# Reading an antibody interface on CsgC

The target is CsgC, a protein of the bacterial curli assembly system. The site in question combines a stretch of beta strands with neighbouring loops, including the chain's C-terminal end.

Target sequence: MHTLLLLAALSNQITFTTTQQGDIYTVIPQVTLNEPCVCQVQILSVRDGVGGQSHTQQKQTLSLPANQPIELSRLSVNISSEDSVKIIVTVSDGQSLHLSQQWPPSAQ

Starting antibody Fv: VH: QVQLVQSGAEVKKPGASVKVSCKASGYTFILYNINWVRQAPGQGLEWMGDIDPASGNTQYDKKFQGRVTMTRDTSISTAYMELSRLRSDDTAVYYCARSRNFDAFARSMDVWGQGTTVTVSS VL: DIQMTQSPSFLSASVGDRVTITCRASQGISKNLAWYQQKPEKAPKRLIYAASKLTSGVPSRFSGSGSGTEFTLTISSLQPEDFATYYCQQYLSNPLTFGQGTKLEIK

The predicted pose of the binder on its target:
Amino acid sequence: MHTLLLLAALSNQITFTTTQQGDIYTVIPQVTLNEPCVCQVQILSVRDGVGGQSHTQQKQTLSLPANQPIELSRLSVNISSEDSVKIIVTVSDGQSLHLSQQWPPSAQ
Amino acid sequence: QVQLVQSGAEVKKPGASVKVSCKASGYTFILYNINWVRQAPGQGLEWMGDIDPASGNTQYDKKFQGRVTMTRDTSISTAYMELSRLRSDDTAVYYCARSRNFDAFARSMDVWGQGTTVTVSS
Amino acid sequence: DIQMTQSPSFLSASVGDRVTITCRASQGISKNLAWYQQKPEKAPKRLIYAASKLTSGVPSRFSGSGSGTEFTLTISSLQPEDFATYYCQQYLSNPLTFGQGTKLEIK
Repeated sequence: MHTLLLLAALSNQITFTTTQQGDIYTVIPQVTLNEPCVCQVQILSVRDGVGGQSHTQQKQTLSLPANQPIELSRLSVNISSEDSVKIIVTVSDGQSLHLSQQWPPSAQ
Repeated sequence: QVQLVQSGAEVKKPGASVKVSCKASGYTFILYNINWVRQAPGQGLEWMGDIDPASGNTQYDKKFQGRVTMTRDTSISTAYMELSRLRSDDTAVYYCARSRNFDAFARSMDVWGQGTTVTVSS
Repeated sequence: DIQMTQSPSFLSASVGDRVTITCRASQGISKNLAWYQQKPEKAPKRLIYAASKLTSGVPSRFSGSGSGTEFTLTISSLQPEDFATYYCQQYLSNPLTFGQGTKLEIK
């Protein structure tokens, strides 16, 4: 018996899981890669709110496996009706791999 | 103070193009969408499209698809709207307006530019 | 496209009157509705968002109500500076659309 299996490669992508309780958002950026990577992960948070403006940046080098979504962070943010927030995630190997994605996503 | 300041009035002939600028100040430019809305003389308001300055992604009303291009330069906090193949019924005041686009549907416009009059005449 | 229809198109009232302007959406928009005031030769100014939330700095005589397809803007005691054209706007879906406007004249 000879069975030929076709492997479907996953696209390299950054995705977000979001849950909301009132004004509190839990945002979980994830990356899925089709090959393993020792990658730099950068998370940039930008906010305008009643308390003023803030800009924070986190960088890590991570050993990321292939073919499964990997949770990069778990962010808990309080966003009221007058606040504005963007979270921008990049994943790069310093060579040909460069992924960038934002939360909230751009409208389609 | 939050403000949007637009480029000055334009007079154009049919078939030409116009590019209107909208410079933002007093807030973090990449956090808000910039909408473009026009108003013909004596008429109501007409949404043309918007841009998310963080990604550069745009959405256009189908009426303007193929004639309008919205861009931005984040280094100078400025958005642009270019309308091509102008005709006389494009004569209007063109406004930029920001919206707090936190989710896909929070798109009312809380701050408006002063407007740019574009006159298209033969 | 979601069509927004305002009524009346014109309204004349005296200082101190209670004024109501209505806006109907061609399909349900939940509370995704804003109201704008525009004075001659000026940019619009947002009065109300989310159907009923007052924009900061807007006088409390302005209020909004409604959900789904029927919405109202109320001015509880009309002032001379309220002479303007008023627009509703839906923001549930693209294209964003405005009502045709209601011109309010003060006697």

Every structure and outcome here is computed rather than measured. Residues are numbered sequentially along each chain, not by an antibody scheme. Each variant is compared with the parent sequence, the best design up to that point.

## Heavy-chain asparagine 57 to isoleucine

Asn57, in CDR-H2, only grazes the target's Ser106. What happens when its amide gives way to a branched hydrocarbon?

Result: The variant ranks better and becomes the parent sequence. Ile57 rests against Ser106, as heavy-chain Asp52 now does too. A nonpolar side chain probably fits this loop more snugly.

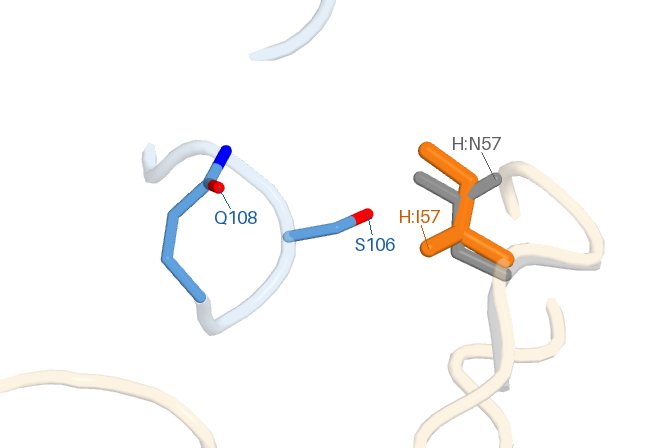
Heavy-chain asparagine 57 (gray) to isoleucine (orange), with target Ser106 and Gln108 in blue. Here and below, any dashes link polar atoms that lie close in one sampled model; only those that persist from model to model count as bonds in the text.

## Light-chain asparagine 94 to glutamine

Asn94, in CDR-L3, brushes the target's Gln108. Does the same amide on a longer arm make a difference?

Result: The ranking is about level, and the parent sequence stays. Gln94 finds no lasting contact, suggesting a peripheral position.

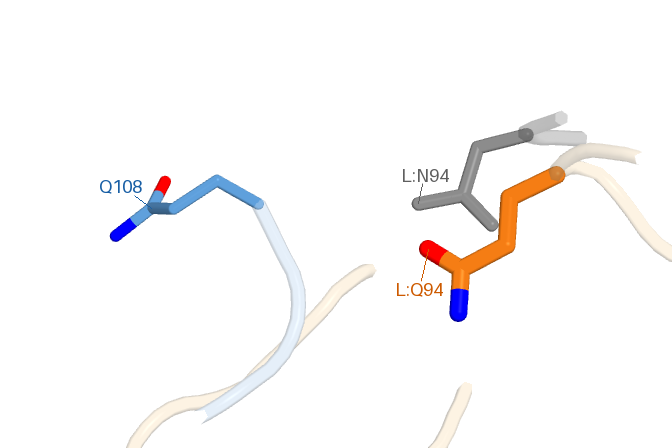
Light-chain asparagine 94 to glutamine, with target Gln108.

## Heavy-chain isoleucine 30 to histidine

Ile30, in CDR-H1, makes a backbone hydrogen bond to the target's Lys86. Does the side chain matter when the backbone makes the contact?

Result: This variant scores far below the parent sequence and is dropped. It cannot be placed reliably on the target, so contacts offer no explanation. Isoleucine may help shape the loop.

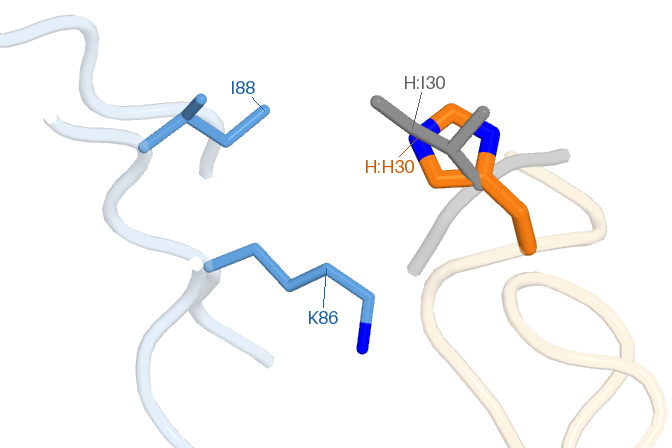
Heavy-chain isoleucine 30 to histidine, with target Lys86 and Ile88.

## Heavy-chain alanine 54 to leucine

Ala54, in CDR-H2, lies against the target's Lys86. How does a bulkier aliphatic group fare there?

Result: The edit is predicted to strengthen binding and is kept. Leu54 retains Lys86 and reaches target Ile88 and Gln102, probably covering strand surface that a methyl group leaves open. Elsewhere, heavy-chain Thr28 settles against target Gln53, and light-chain Tyr49 against target Ser81.

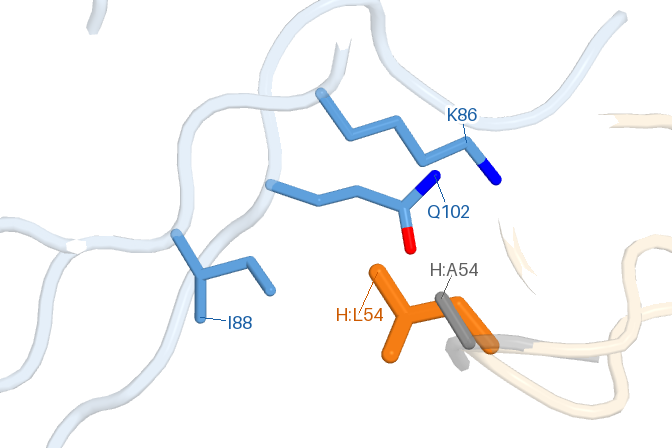
Heavy-chain alanine 54 to leucine, with target Lys86, Ile88 and Gln102.

## Heavy-chain aspartate 52 to glutamine and leucine 54 to tyrosine

In CDR-H2, Asp52 forms a salt bridge with target Lys86 and hydrogen bonds with Gln102 and Ser106. Leu54 meets target Lys86, Ile88 and Gln102. What follows from removing the charge and adding a ring?

Result: The pair is computed to be strongly unfavorable and is discarded. No dependable model of the complex emerges. A lost salt bridge or crowding by tyrosine could be responsible.

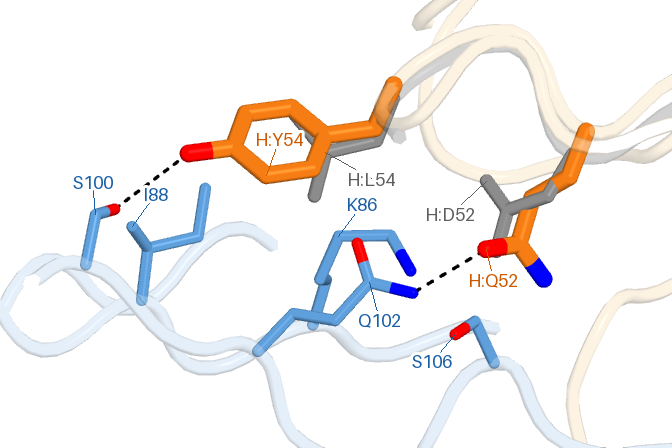
Heavy-chain aspartate 52 to glutamine and leucine 54 to tyrosine, with target Lys86, Ile88, Gln102 and Ser106.

## Heavy-chain asparagine 33 to proline and arginine 100 to tyrosine

Asn33, in CDR-H1, has no stable target contact, while Arg100, in CDR-H3, hydrogen bonds to the backbone of target Asp83. How do a rigid residue and an aromatic one compare?

Result: The variant ranks worse, and neither edit is kept. Pro33 stays unengaged, and Tyr100 leans on target Glu82 without the backbone bond. Heavy-chain Tyr32 gains a hydrogen bond to target Asp48, but heavy-chain Ile30 loses its bond to target Lys86, and packing at target Gln53 and Ser81 disappears. Either edit might cause these shifts.

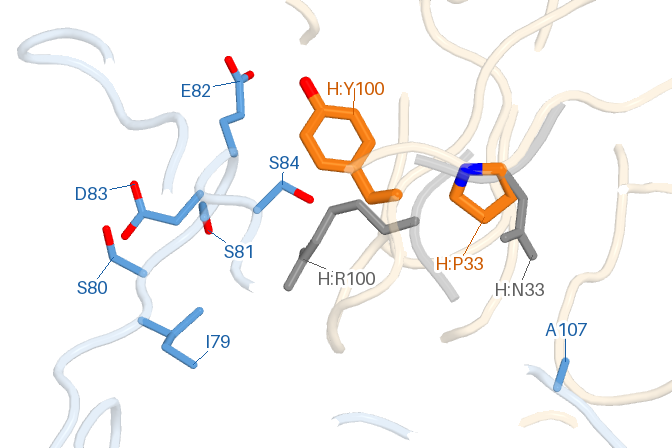
Heavy-chain asparagine 33 to proline and arginine 100 to tyrosine, with target Ser81, Glu82, Asp83 and Ser84.

## Heavy-chain phenylalanine 102 to serine

Phe102, in CDR-H3, sits among the target's Tyr25, Trp103 and Pro104. What is its ring worth?

Result: Predicted binding is essentially unchanged, so the parent sequence stands. Ser102 keeps only Pro104, while heavy-chain Phe105 picks up target Ile79 and Pro104, which may compensate.

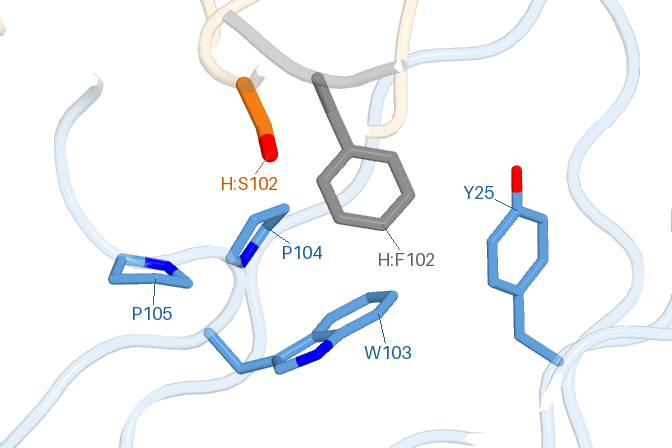
Heavy-chain phenylalanine 102 to serine, with target Tyr25, Trp103 and Pro104.

## Heavy-chain tyrosine 32 to threonine

Tyr32, in CDR-H1, rests on the target's Ser84. What does a smaller hydroxyl-bearing residue do here?

Result: It scores about the same and is not adopted. Thr32 only skims Ser84, and heavy-chain Leu31 loses its backbone hydrogen bond to that residue. The contacts do not explain why these losses are tolerated.

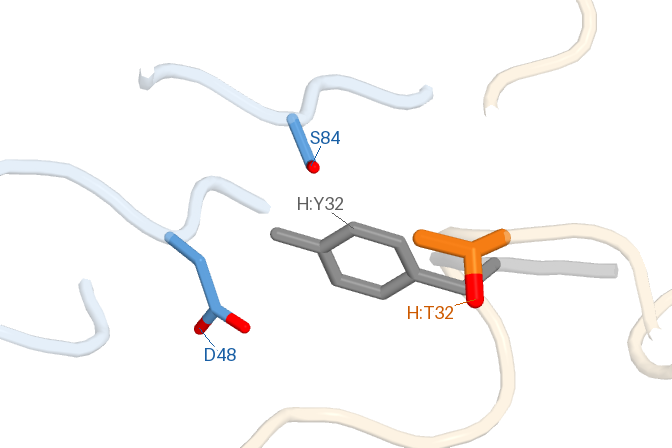
Heavy-chain tyrosine 32 to threonine, with target Asp48 and Ser84.

## Heavy-chain leucine 31 to asparagine and leucine 54 to valine

Leu31, in CDR-H1, spans target Val46 to Asp48 and Ser84 to Lys86. Leu54 covers target Lys86, Ile88 and Gln102. What if the first turns polar and the second shortens?

Result: Affinity is expected to fall sharply, and both leucines stay. The complex cannot be modelled with confidence. Lost hydrophobic cover is a plausible cause, though each edit's share is unknown.

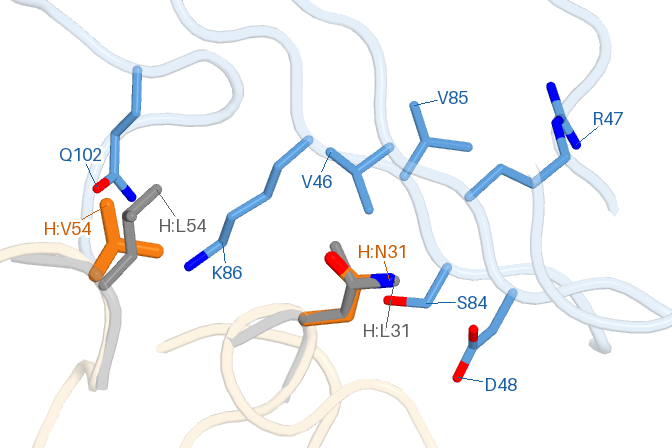
Heavy-chain leucine 31 to asparagine and leucine 54 to valine, laid onto the parent sequence's pose, with target Val46, Asp48, Ser84, Lys86 and Gln102.

## Heavy-chain aspartate 103 to glutamate

Asp103, in CDR-H3, makes no consistent contact with the target. Does lengthening the acid change anything?

Result: The edit is computed to be roughly neutral and is left out. Glu103 just reaches target Tyr25, apparently too lightly to matter.

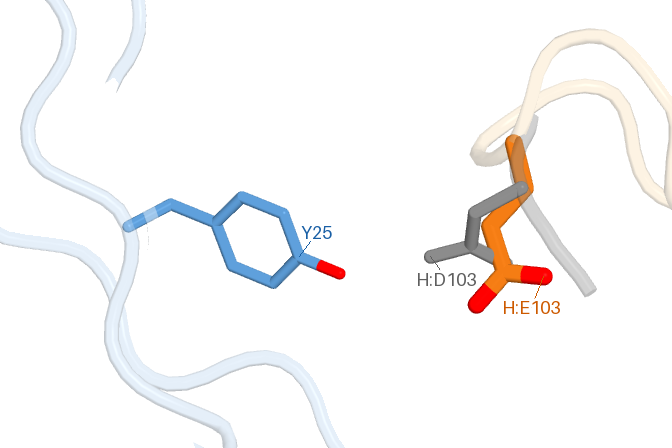
Heavy-chain aspartate 103 to glutamate, with target Tyr25.

## Heavy-chain asparagine 101 to aspartate

Asn101, in CDR-H3, lightly contacts the target's Lys86, Pro104 and Pro105. How is a negative charge received near that lysine?

Result: The edit is predicted to weaken binding and is rejected. Asp101 grazes target Pro104, Pro105 and Ser106 but forms no salt bridge with Lys86. An unpaired charge beside prolines may cost more in lost hydration than it returns.

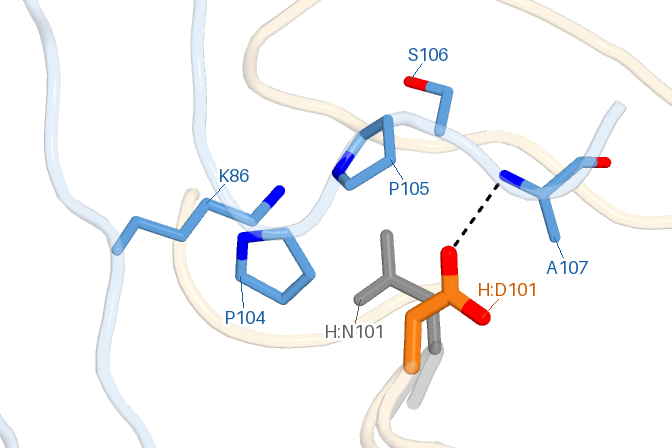
Heavy-chain asparagine 101 to aspartate, with target Lys86, Pro104, Pro105 and Ser106.

## Heavy-chain threonine 28 to lysine

Thr28, in CDR-H1, hydrogen bonds to target Asp48 through both backbone and side chain, and also bonds to and rests against target Gln53. What does a positive charge do beside that aspartate?

Result: Lysine scores below threonine, which stays. Lys28 lies along target Val46 and Gln53, with neither the hydrogen bonds nor a salt bridge. The short hydroxyl side chain seems to match this geometry better.

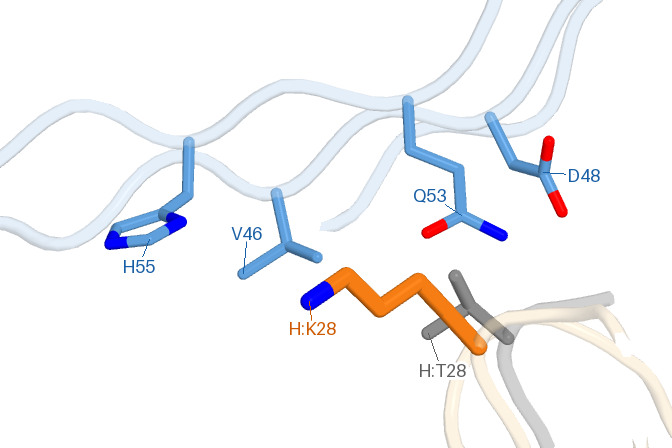
Heavy-chain threonine 28 to lysine, with target Val46, Asp48 and Gln53.

## Heavy-chain leucine 31 to isoleucine

Leu31 bridges the target strands carrying Val46 and Val85, with a backbone hydrogen bond to target Ser84. Does its isomer behave alike?

Result: Isoleucine is expected to reduce affinity and is not kept. Ile31 preserves most contacts but loses Val85, and heavy-chain Thr28 no longer nestles against target Gln53. Branching nearer the backbone probably spoils the fit.

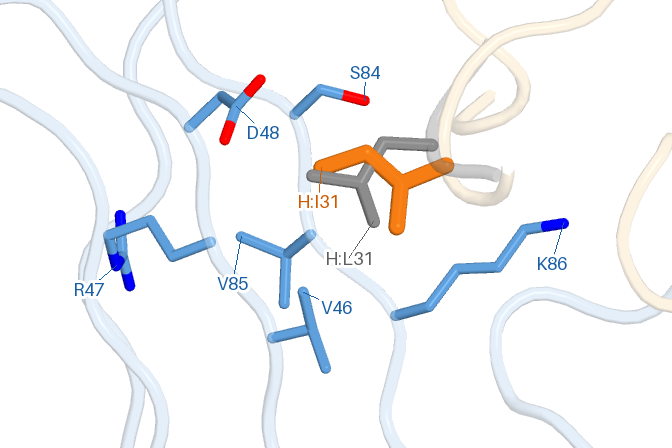
Heavy-chain leucine 31 to isoleucine, with target Val46, Arg47, Asp48, Ser84, Val85 and Lys86.

## Heavy-chain leucine 54 to glycine and isoleucine 57 to valine

Leu54 contacts target Lys86, Ile88 and Gln102, and Ile57 contacts target Ser106. What comes of trimming both?

Result: The variant ranks worse and is set aside. Val57 still meets Ser106, but Gly54 loses Ile88 and hardly reaches the others. Contacts with target Gln53, Ser81 and Ala107 also drop away. Glycine looks the likelier cause, although neither edit is tested alone.

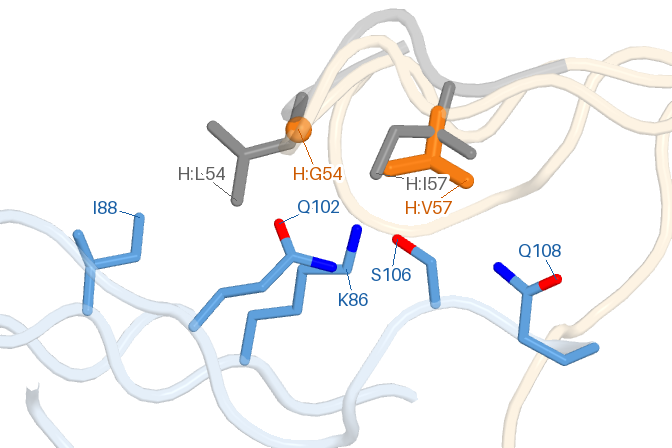
Heavy-chain leucine 54 to glycine and isoleucine 57 to valine, with target Lys86, Ile88, Gln102 and Ser106.

## Heavy-chain tyrosine 27 to phenylalanine and asparagine 101 to proline

Tyr27, in CDR-H1, skims target Asp48, while Asn101 brushes target Lys86, Pro104 and Pro105. What happens when both lose their polar groups?

Result: The variant scores above the parent sequence, and both edits are kept. Phe27 still only skims Asp48, whereas Pro101 fits against Lys86 and Pro104. Heavy-chain Tyr32 gains a hydrogen bond to Asp48, and heavy-chain Phe102 leaves target Tyr25. Proline may add nonpolar contact and stiffen its loop, but the credit cannot be divided.

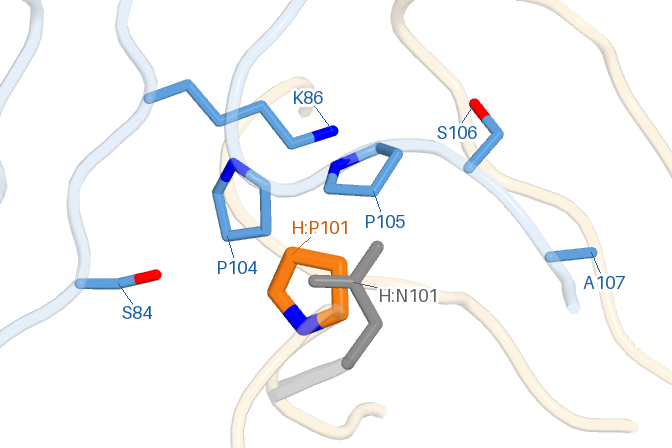
Heavy-chain asparagine 101 to proline, with target Lys86, Pro104 and Pro105.

## The resulting design and what CsgC asks of a binder

The best design ranks far better than the start and has a confidently predicted interface. Its edits are all in the heavy chain: tyrosine 27 to phenylalanine, alanine 54 to leucine, asparagine 57 to isoleucine and asparagine 101 to proline.

Final sequence: VH: QVQLVQSGAEVKKPGASVKVSCKASGFTFILYNINWVRQAPGQGLEWMGDIDPLSGITQYDKKFQGRVTMTRDTSISTAYMELSRLRSDDTAVYYCARSRPFDAFARSMDVWGQGTTVTVSS VL: DIQMTQSPSFLSASVGDRVTITCRASQGISKNLAWYQQKPEKAPKRLIYAASKLTSGVPSRFSGSGSGTEFTLTISSLQPEDFATYYCQQYLSNPLTFGQGTKLEIK

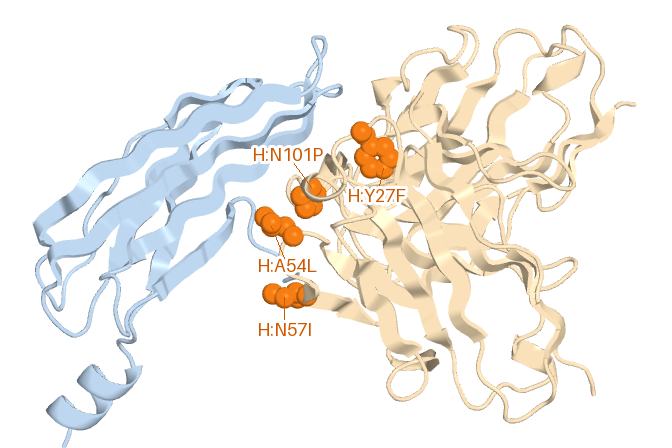
The final complex, with the target pale blue, the binder pale orange and side chains that differ from the start as orange spheres.

The predictions favor an interface carried by the heavy chain and gathered around target Lys86. They prefer well-fitted aliphatic side chains: heavy-chain Leu31 across the strands, Leu54 toward target Ile88, and Ile57 against target Ser106. Heavy-chain Pro101 is favored in company with Phe27.

They also favor keeping the heavy chain's polar anchors, with Thr28 at target Asp48, Asp52 at target Lys86 and Arg100 at the target's Asp83 backbone, although the evidence for the latter two comes from paired edits. Heavy-chain positions 32, 102 and 103 and light-chain position 94 tolerate the replacements tried.

On the heavy chain, the predictions argue against histidine at 30, lysine at 28, aspartate at 101 and even isoleucine at 31. Paired edits add caution about a polar residue at 31 and a smaller or aromatic one at 54. In these models, a nearby opposite charge is not enough to make a new charge favorable.